# Minibinder variants against a Serratia DUF5405 family protein

Target, a DUF5405 family protein from Serratia: MSYFARTAQGVACYRVDGRYLVTVKEKTYTLHEIRQAEMENVVVIALYSDPLELVSDLINHSLRRKKVNDIAGLIEETQRLANLCRSFIDGGKRAD

Starting minibinder: SERRERVAERLLEAYLRARDARLDENPAGGLADHYLRAALMARLLIIEPTPERRAKVEEAIRWFEENGPEEDARILREL

Predicted structure:
């Protein structure tokens, strides 16, 4: 599940799969991991200028955390995660 | 919708290119990287079968026949 919001300062924020937060400020994309969702404790994983690198790292991180070693499961999970990342790749048009 | 599937497809293609580049630079990334690359190749073939995408999946099948579990090669062959 992915959610979109903006801060009062206009920073676009995307929650991805309940586990990741992607923030966009100017040309910088920041990937965070949400450690305690109820407490909103987030930790920065990395910063990117190319959002496709962020998507790659997000998917890698999720798959390694879940320890998916089944090719059929990987085929489905990569598609699911790519779909969830679609909104911030489209440049946040849903904020409008 | 078909437009939304096209956006997801472009993401998967870009990710596959990045994965191929990373595997070329760091072959010690090994088994996990081969699994992920094969899954991306397979998903793209499922979305739209082209000769290029079929050839990539056949490369993955050969790799798993030589290095991975036979079950995973079978799953890829049945796409």
């Amino acid at each position: 599940m992915s959610y979109f919001a903006r801060t009062a300062q206009g920073v676009a924020c995307y929650r991805v799969d309940g586990r990741y937060l992607v923030t966009v400020k100017e040309k910088t994309y920041t990937l965070h991991e949400i450690r305690q969702a109820e407490m909103e404790n987030v930790v920065v994983i990395a910063l990117y200028s190319d959002p496709l690198e962020l998507v790659s790292d997000l998917i890698n991180h999720s798959l390694r955390r879940k320890k998916v070693n089944d090719i059929a499961g990987l085929i489905e999970e990569t598609q699911r995660l790519a779909n969830l990342c679609r909104s911030f790749i489209d440049g946040g048009k849903r904020a409008d | 919708s078909e437009r939304r599937e096209r956006v997801a497809e472009r993401l998967l293609e870009a990710y596959l290119r990045a994965r191929d580049a990373r595997l070329d630079e760091n072959p010690a990334g090994g088994l996990a990287d081969h699994y992920l690359r094969a899954a991306l190749m397979a998903r793209l073939l499922i979305i739209e079968p082209t000769p290029e995408r079929r050839a990539k999946v056949e490369e993955a099948i050969r790799w798993f026949e030589e290095n991975g579990p036979e079950e995973d090669a079978r799953i890829l062959r049945e796409l």

Every structure and outcome described here was predicted, and none comes from a binding measurement.

Variant 1. D72A, in binder helix 4, ranked about the same as the starting design, which remained the baseline. The edit traded a negative charge for a methyl group. Neither design could be placed reliably on the target, so there were no contacts to compare.

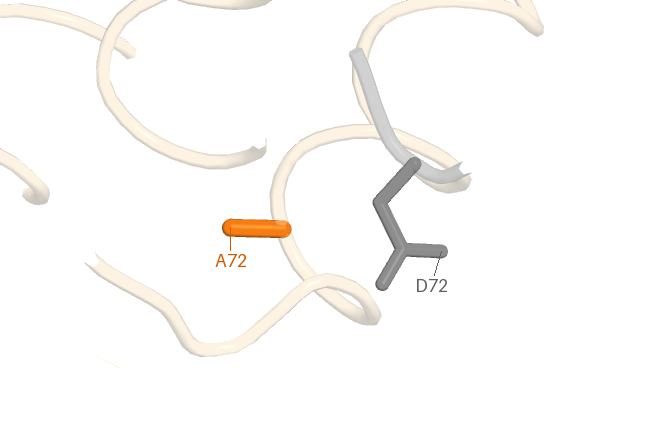
D72A with the earlier binder overlaid on the new pose, the old side chain in gray and the new in orange; target residues, blue in close-ups, are too distant to appear here. Throughout, dashed lines are the polar contacts of just the one model drawn; some don't hold up in repeat predictions, and the text doesn't count them.

Variant 2. R43E, in binder helix 2, ranked worse than the baseline. A long, positive side chain became a shorter, negative one. Either the charge or the reach may have mattered, but the binding mode was uncertain both before and after.

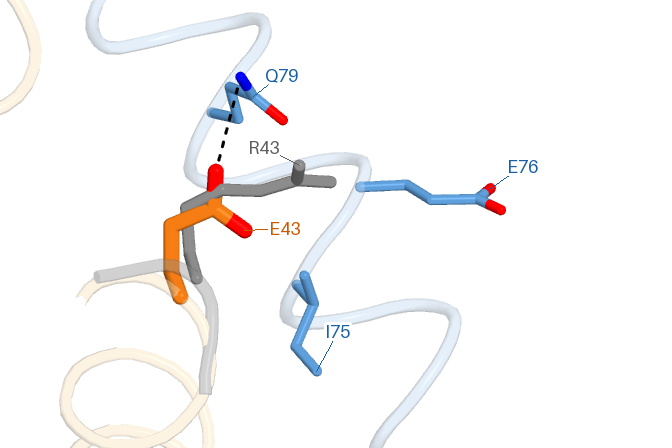
R43E with target residues I75, E76 and Q79.

Variant 3. V7L+L40M, in binder helices 1 and 2 respectively, gave a predicted loss. Both sites stayed hydrophobic, with a larger side chain at position 7 and a more flexible one at 40. No dependable contacts explained the loss, and it could not be assigned to either edit.

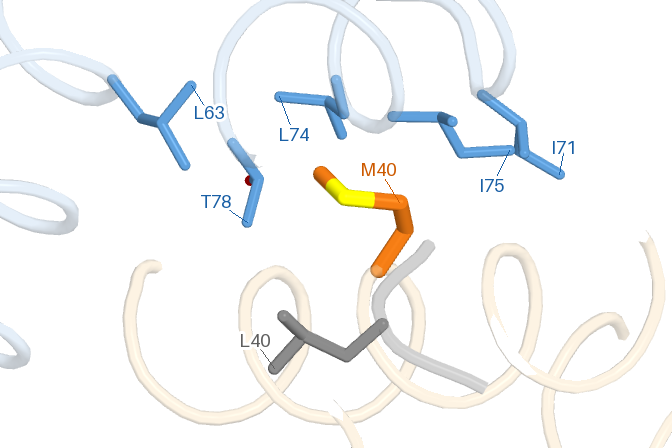
L40M with target residues L63, I71, L74, I75 and T78.

Variant 4. With R43K, predicted affinity was lower. Lysine kept the positive charge at this helix 2 site, which suggested that charge alone could not replace arginine and its broad, hydrogen-bonding guanidinium group. Neither complex was modelled well enough to confirm this.

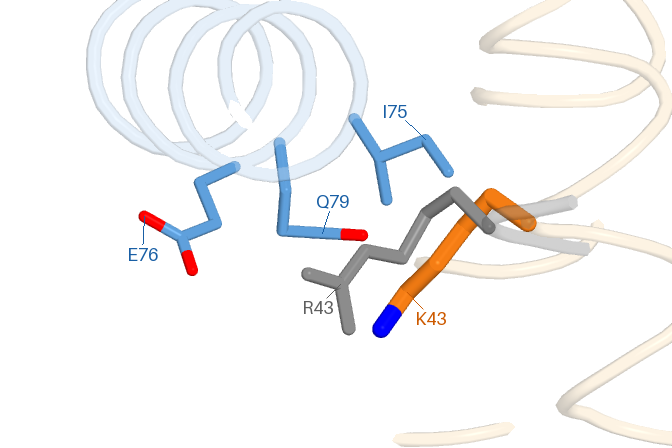
R43K alongside I75, E76 and Q79 of the target.

Variant 5. I46L, late in binder helix 2, weakened predicted binding. The edit kept the size and hydrophobicity of the side chain while moving its branch away from the backbone. With both placements in doubt, the cause was unclear.

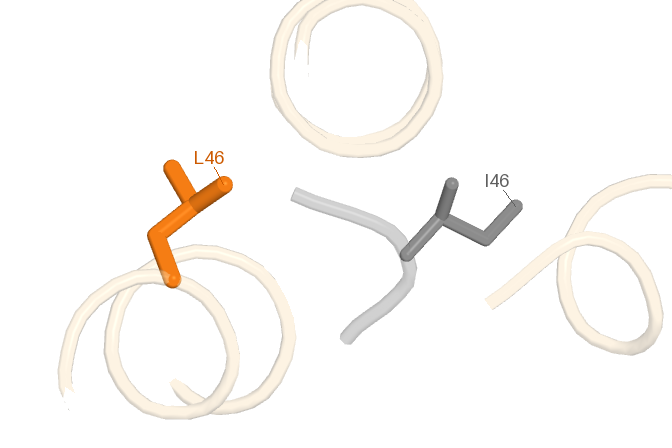
I46L, with the earlier binder overlaid on the new pose and no target residue close enough to draw.

Variant 6. A14F, in binder helix 1, ranked worse. An aromatic ring needs far more room than a methyl group and may have been hard to accommodate, although there was no trustworthy interface in which to check its fit.

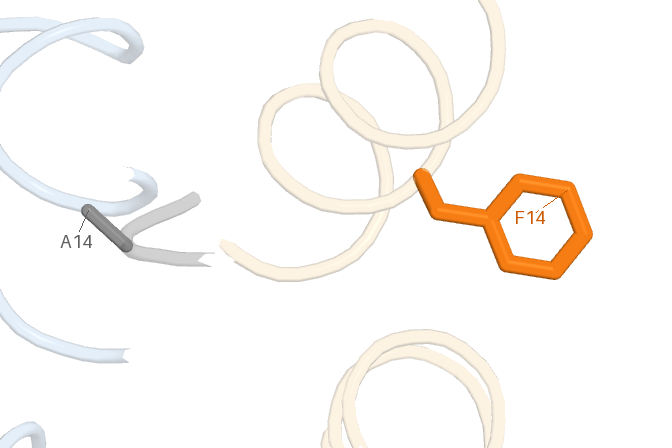
A14F, with the earlier binder superimposed on the new pose and no target residue in range.

Variant 7. R43H brought a predicted loss. Histidine is shorter than arginine and mostly neutral. Contacts were still unresolved, but an acid, a base and now a polar ring had all fallen short, suggesting a preference for arginine itself at binder position 43.

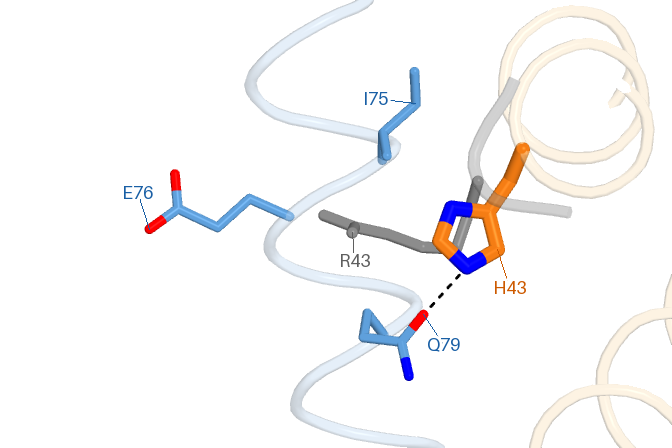
R43H shown with target I75, E76 and Q79.

Variant 8. Predicted binding was weaker with A39S, in binder helix 2. Serine adds a hydroxyl that is costly to bury, and it favors helices less than alanine does. Either could have contributed, though neither design docked convincingly.

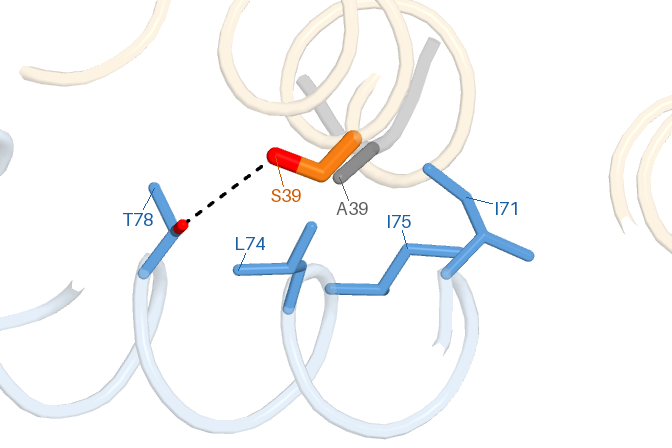
A39S with target residues I71, L74, I75 and T78.

Variant 9. L12M+A38D ranked worse than the baseline. The pair put a more flexible hydrophobic residue in binder helix 1 and a negative charge in helix 2. Their effects could not be separated, and the uncertain models offered no explanation.

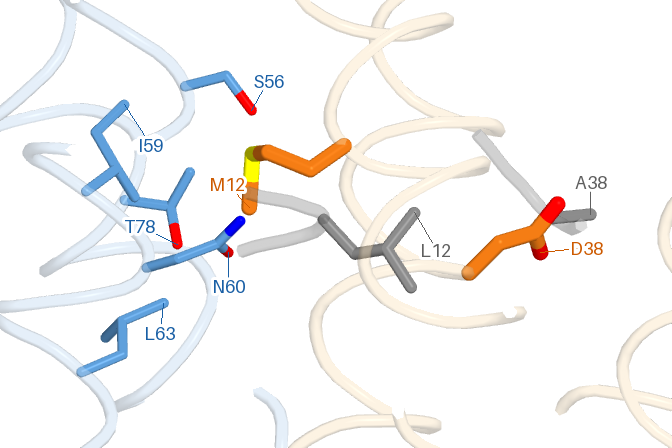
L12M+A38D with target S56, I59, N60, L63 and T78, the earlier binder overlaid on the new pose.

Variant 10. A14V lowered predicted affinity. As with phenylalanine, the binder's position on the target stayed unsettled. Since even this modest enlargement was unfavorable, the helix 1 site appeared to prefer a small, helix-friendly residue.

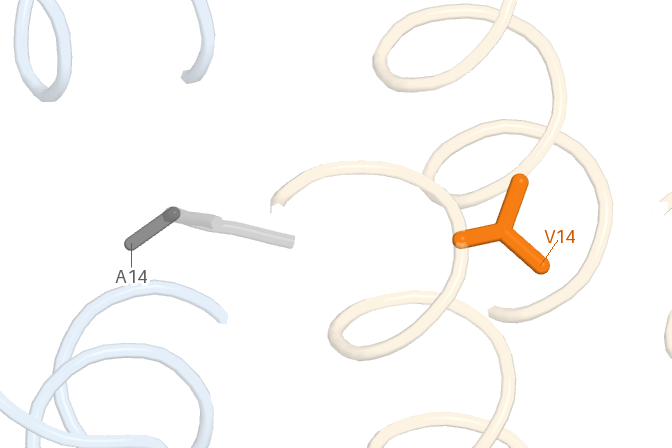
A14V, with the earlier binder laid over the new pose and no target residue near enough to show.

Variant 11. L36I, in binder helix 2, ranked better and became the new baseline. The binder had lacked a reliable placement, but now had one in which I36 rested against target L63. Leucine and isoleucine are equal in size, so the predicted gain probably reflected shape, with the shifted branch better suited to this hydrophobic contact.

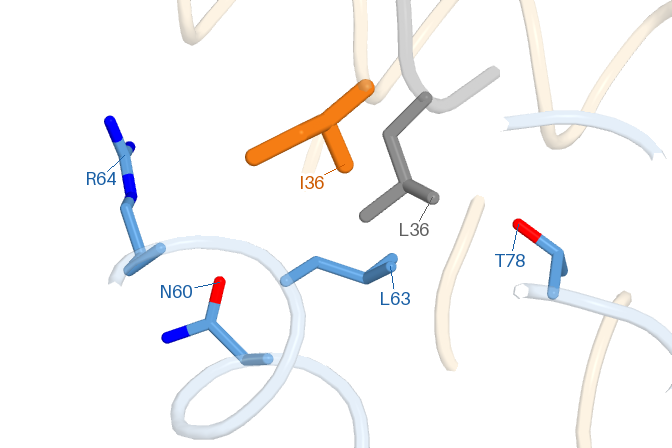
L36I with target residues N60, L63, R64 and T78.

Variant 12. I36W+A38Y, both in binder helix 2, gave a predicted loss against the new baseline. Binder I36 had packed against target L63, while A38 had only grazed target I71. With two large aromatic residues in their place, the binding mode became uncertain again. Crowding was a plausible cause, though neither edit was tested alone.

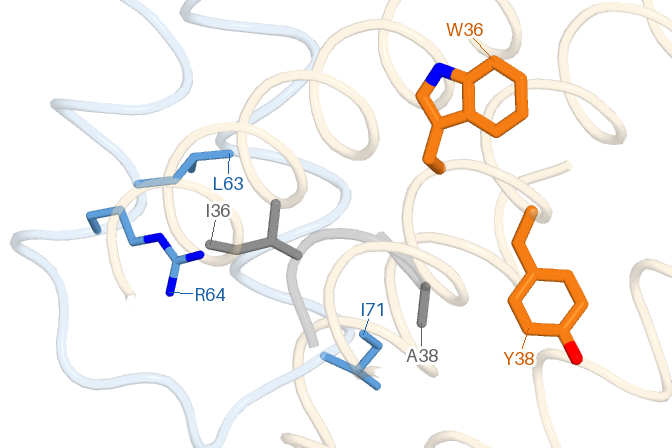
I36W+A38Y overlaid on the earlier design's pose, with target L63, R64 and I71.

Variant 13. Y15S, in binder helix 1, produced a large predicted gain and was carried forward with L36I. The tyrosine had lain against target S56, I59 and N60, hydrogen-bonding to both the side chain and the backbone of N60. Serine gave up those interactions and made a backbone hydrogen bond with target S56. Neighboring binder A14 also gained a backbone hydrogen bond with S56, while binder L11 lost its packing against target L52. One reading is that removing the ring let helix 1 seat more favorably, and that this outweighed the tyrosine's own contacts.

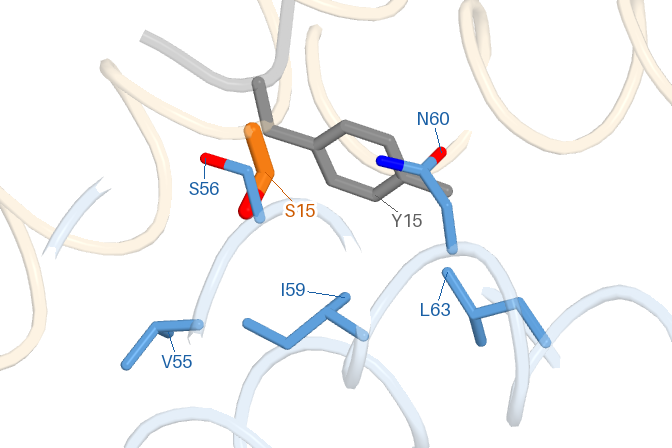
Y15S with target residues V55, S56, I59, N60 and L63.

Variant 14. Predicted affinity was far lower with I47Y, in binder helix 2. The isoleucine had made only glancing contact with target Q79, yet the tyrosine variant could no longer be placed with confidence. Losing so light a contact hardly explained the drop; the ring may have obstructed the target or disturbed the binder's own packing.

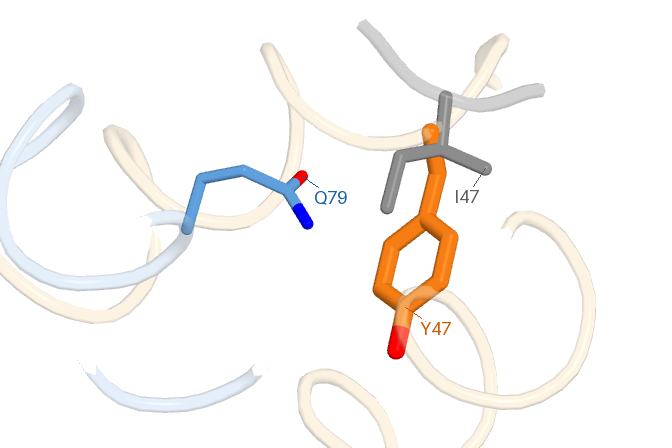
I47Y overlaid on the earlier design's pose, with target Q79.

Variant 15. S15A left predicted binding essentially unchanged, and the baseline kept serine. In place of serine's backbone hydrogen bond with target S56, alanine made one with target N60 and packed against I59. Binder L40 also gained contact with target L63. The tie suggested that small size mattered more at position 15 than the hydroxyl did.

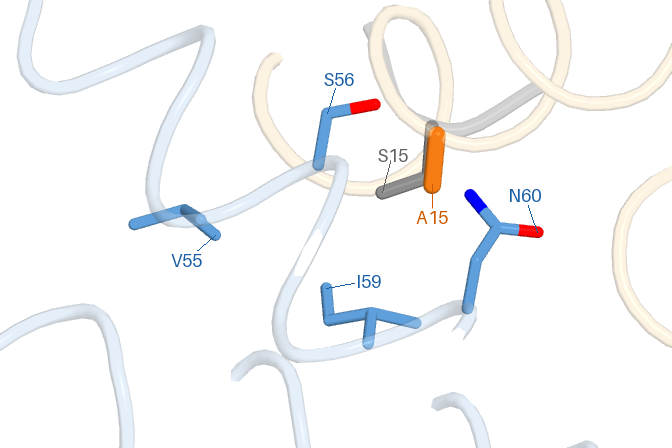
S15A alongside V55, S56, I59 and N60 of the target.

Variant 16. A32V+D72L ranked far worse. In the baseline, A32 of binder helix 2 had brushed target R64 and V68, and D72 of helix 4 had packed against target I71 and hydrogen-bonded to its backbone. The variant had no dependable binding mode. A leucine side chain cannot make that hydrogen bond, and valine may have crowded position 32, but the share of each edit was unknown. The neutral result of D72A did not settle the question, since it came from a baseline without a defined interface.

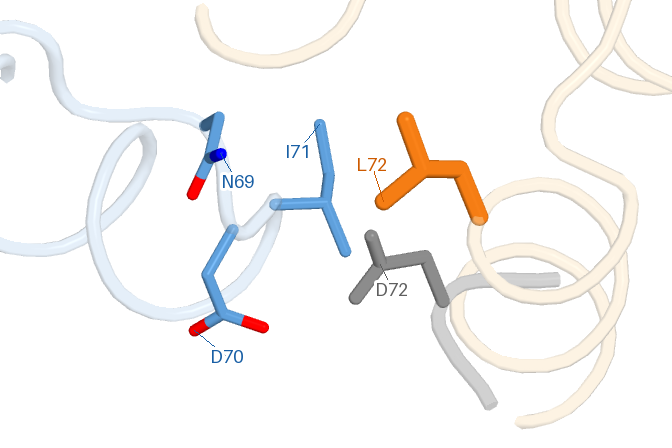
D72L with target residues N69, D70 and I71.

Variant 17. A8N+A39E caused a large predicted loss. A8 of binder helix 1 had sat against target A82, and A39 of helix 2 against target L74 and I75; afterwards the placement was unreliable. Both edits put larger, polar groups onto nonpolar surface, probably at a cost in fit and in lost hydration. That agreed with the result of A39S, although either edit could have been responsible here.

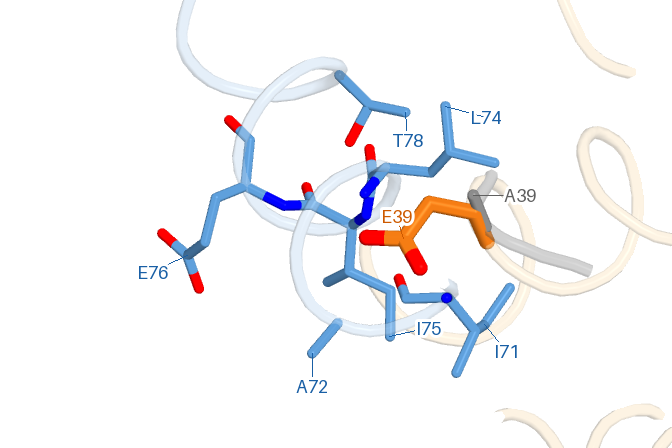
A39E overlaid on the earlier design's pose, with target I71, A72, L74, I75, E76 and T78.

Variant 18. With I36M, predicted binding was weaker, and isoleucine was retained. Both side chains packed against target L63 and R64, so the contact partners did not explain the difference. Together with the earlier comparison against leucine, the result suggested that this helix 2 site favored isoleucine's compact, beta-branched shape over other hydrophobic residues of similar size.

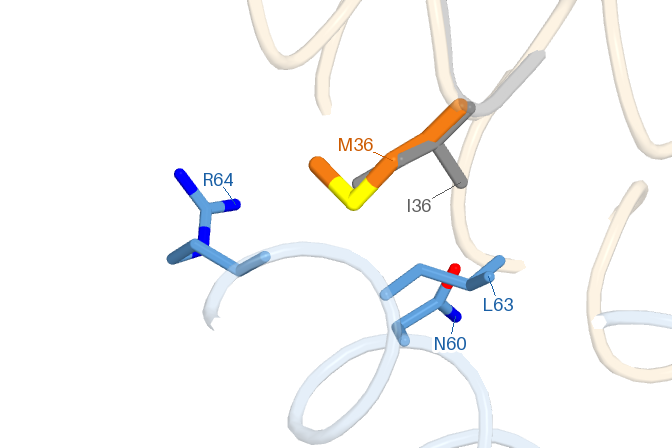
I36M with target residues N60, L63 and R64.

Variant 19. R19I+P69K raised predicted affinity, and both edits were kept. R19, in binder helix 1, had hydrogen-bonded to target N60 but also held its positive charge near target R64. Isoleucine touched both only lightly. Position 69, in a binder loop, made no consistent target contact as either proline or lysine, while F64 of binder helix 3 gained packing against target I71. Relief of charge repulsion may have outweighed the lost hydrogen bond, but an indirect effect of the loop edit could not be excluded.

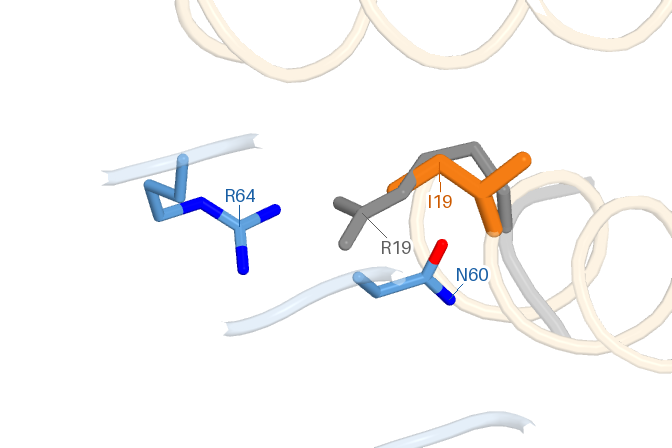
R19I with target residues N60 and R64.

Variant 19 was the best design overall, carrying Y15S+R19I+L36I+P69K. It ranked far better than the starting design, and its interface was predicted with confidence.

Final sequence: SERRERVAERLLEASLRAIDARLDENPAGGLADHYIRAALMARLLIIEPTPERRAKVEEAIRWFEENGKEEDARILREL

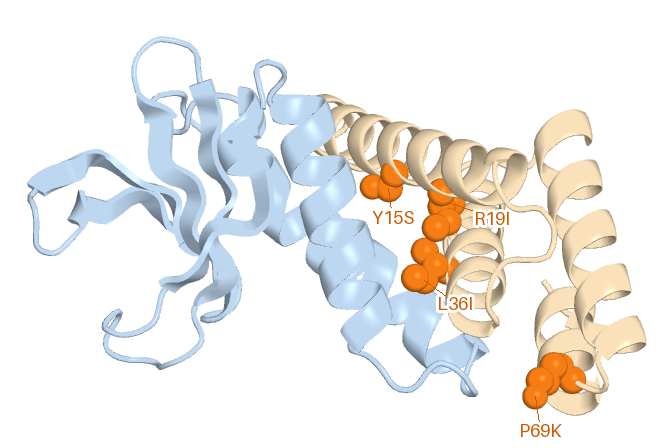
The whole final complex, with the target in pale blue, the binder in pale orange and the side chains that differ from the start as orange spheres.

The predictions favored a binder that covered the target's hydrophobic helical surface mainly with helices 1 and 2. On helix 1, nonpolar V7, A8, L11 and L12 together met target V55, T78, A82, C85, R86 and I89. Small residues suited binder positions 14 and 15, where backbone hydrogen bonds reached target S56 and, from S15 in the final model, N60. Serine and alanine ranked alike at 15.

On binder helix 2, the preferred residues were isoleucine at 36, against target L63 and R64, and alanine at 39, against target L74 and I75. Arginine ranked best at 43, where it lay along target I75, T78 and Q79, hydrogen-bonded to the I75 backbone and formed a salt bridge with E76. Binder L31, Y35, L40 and A42 extended the hydrophobic face. Target I71 was surrounded by binder Y35, F64, D72, I75 and L76, with the aspartate also bonding to its backbone. Further salt bridges joined binder R3 to target D90 and binder D33 to target R64.

The predictions disfavored larger residues at binder position 14, tyrosine at 15 or 47, polarity at 39, leucine at 46 and every tested replacement of R43. Paired edits gave more tentative reasons to avoid aromatic bulk at 36 and 38, a polar residue at 8, and valine at 32 combined with leucine at 72. The same caution applied to avoiding positive charge near target R64, especially as the final model still placed binder R22 near that residue.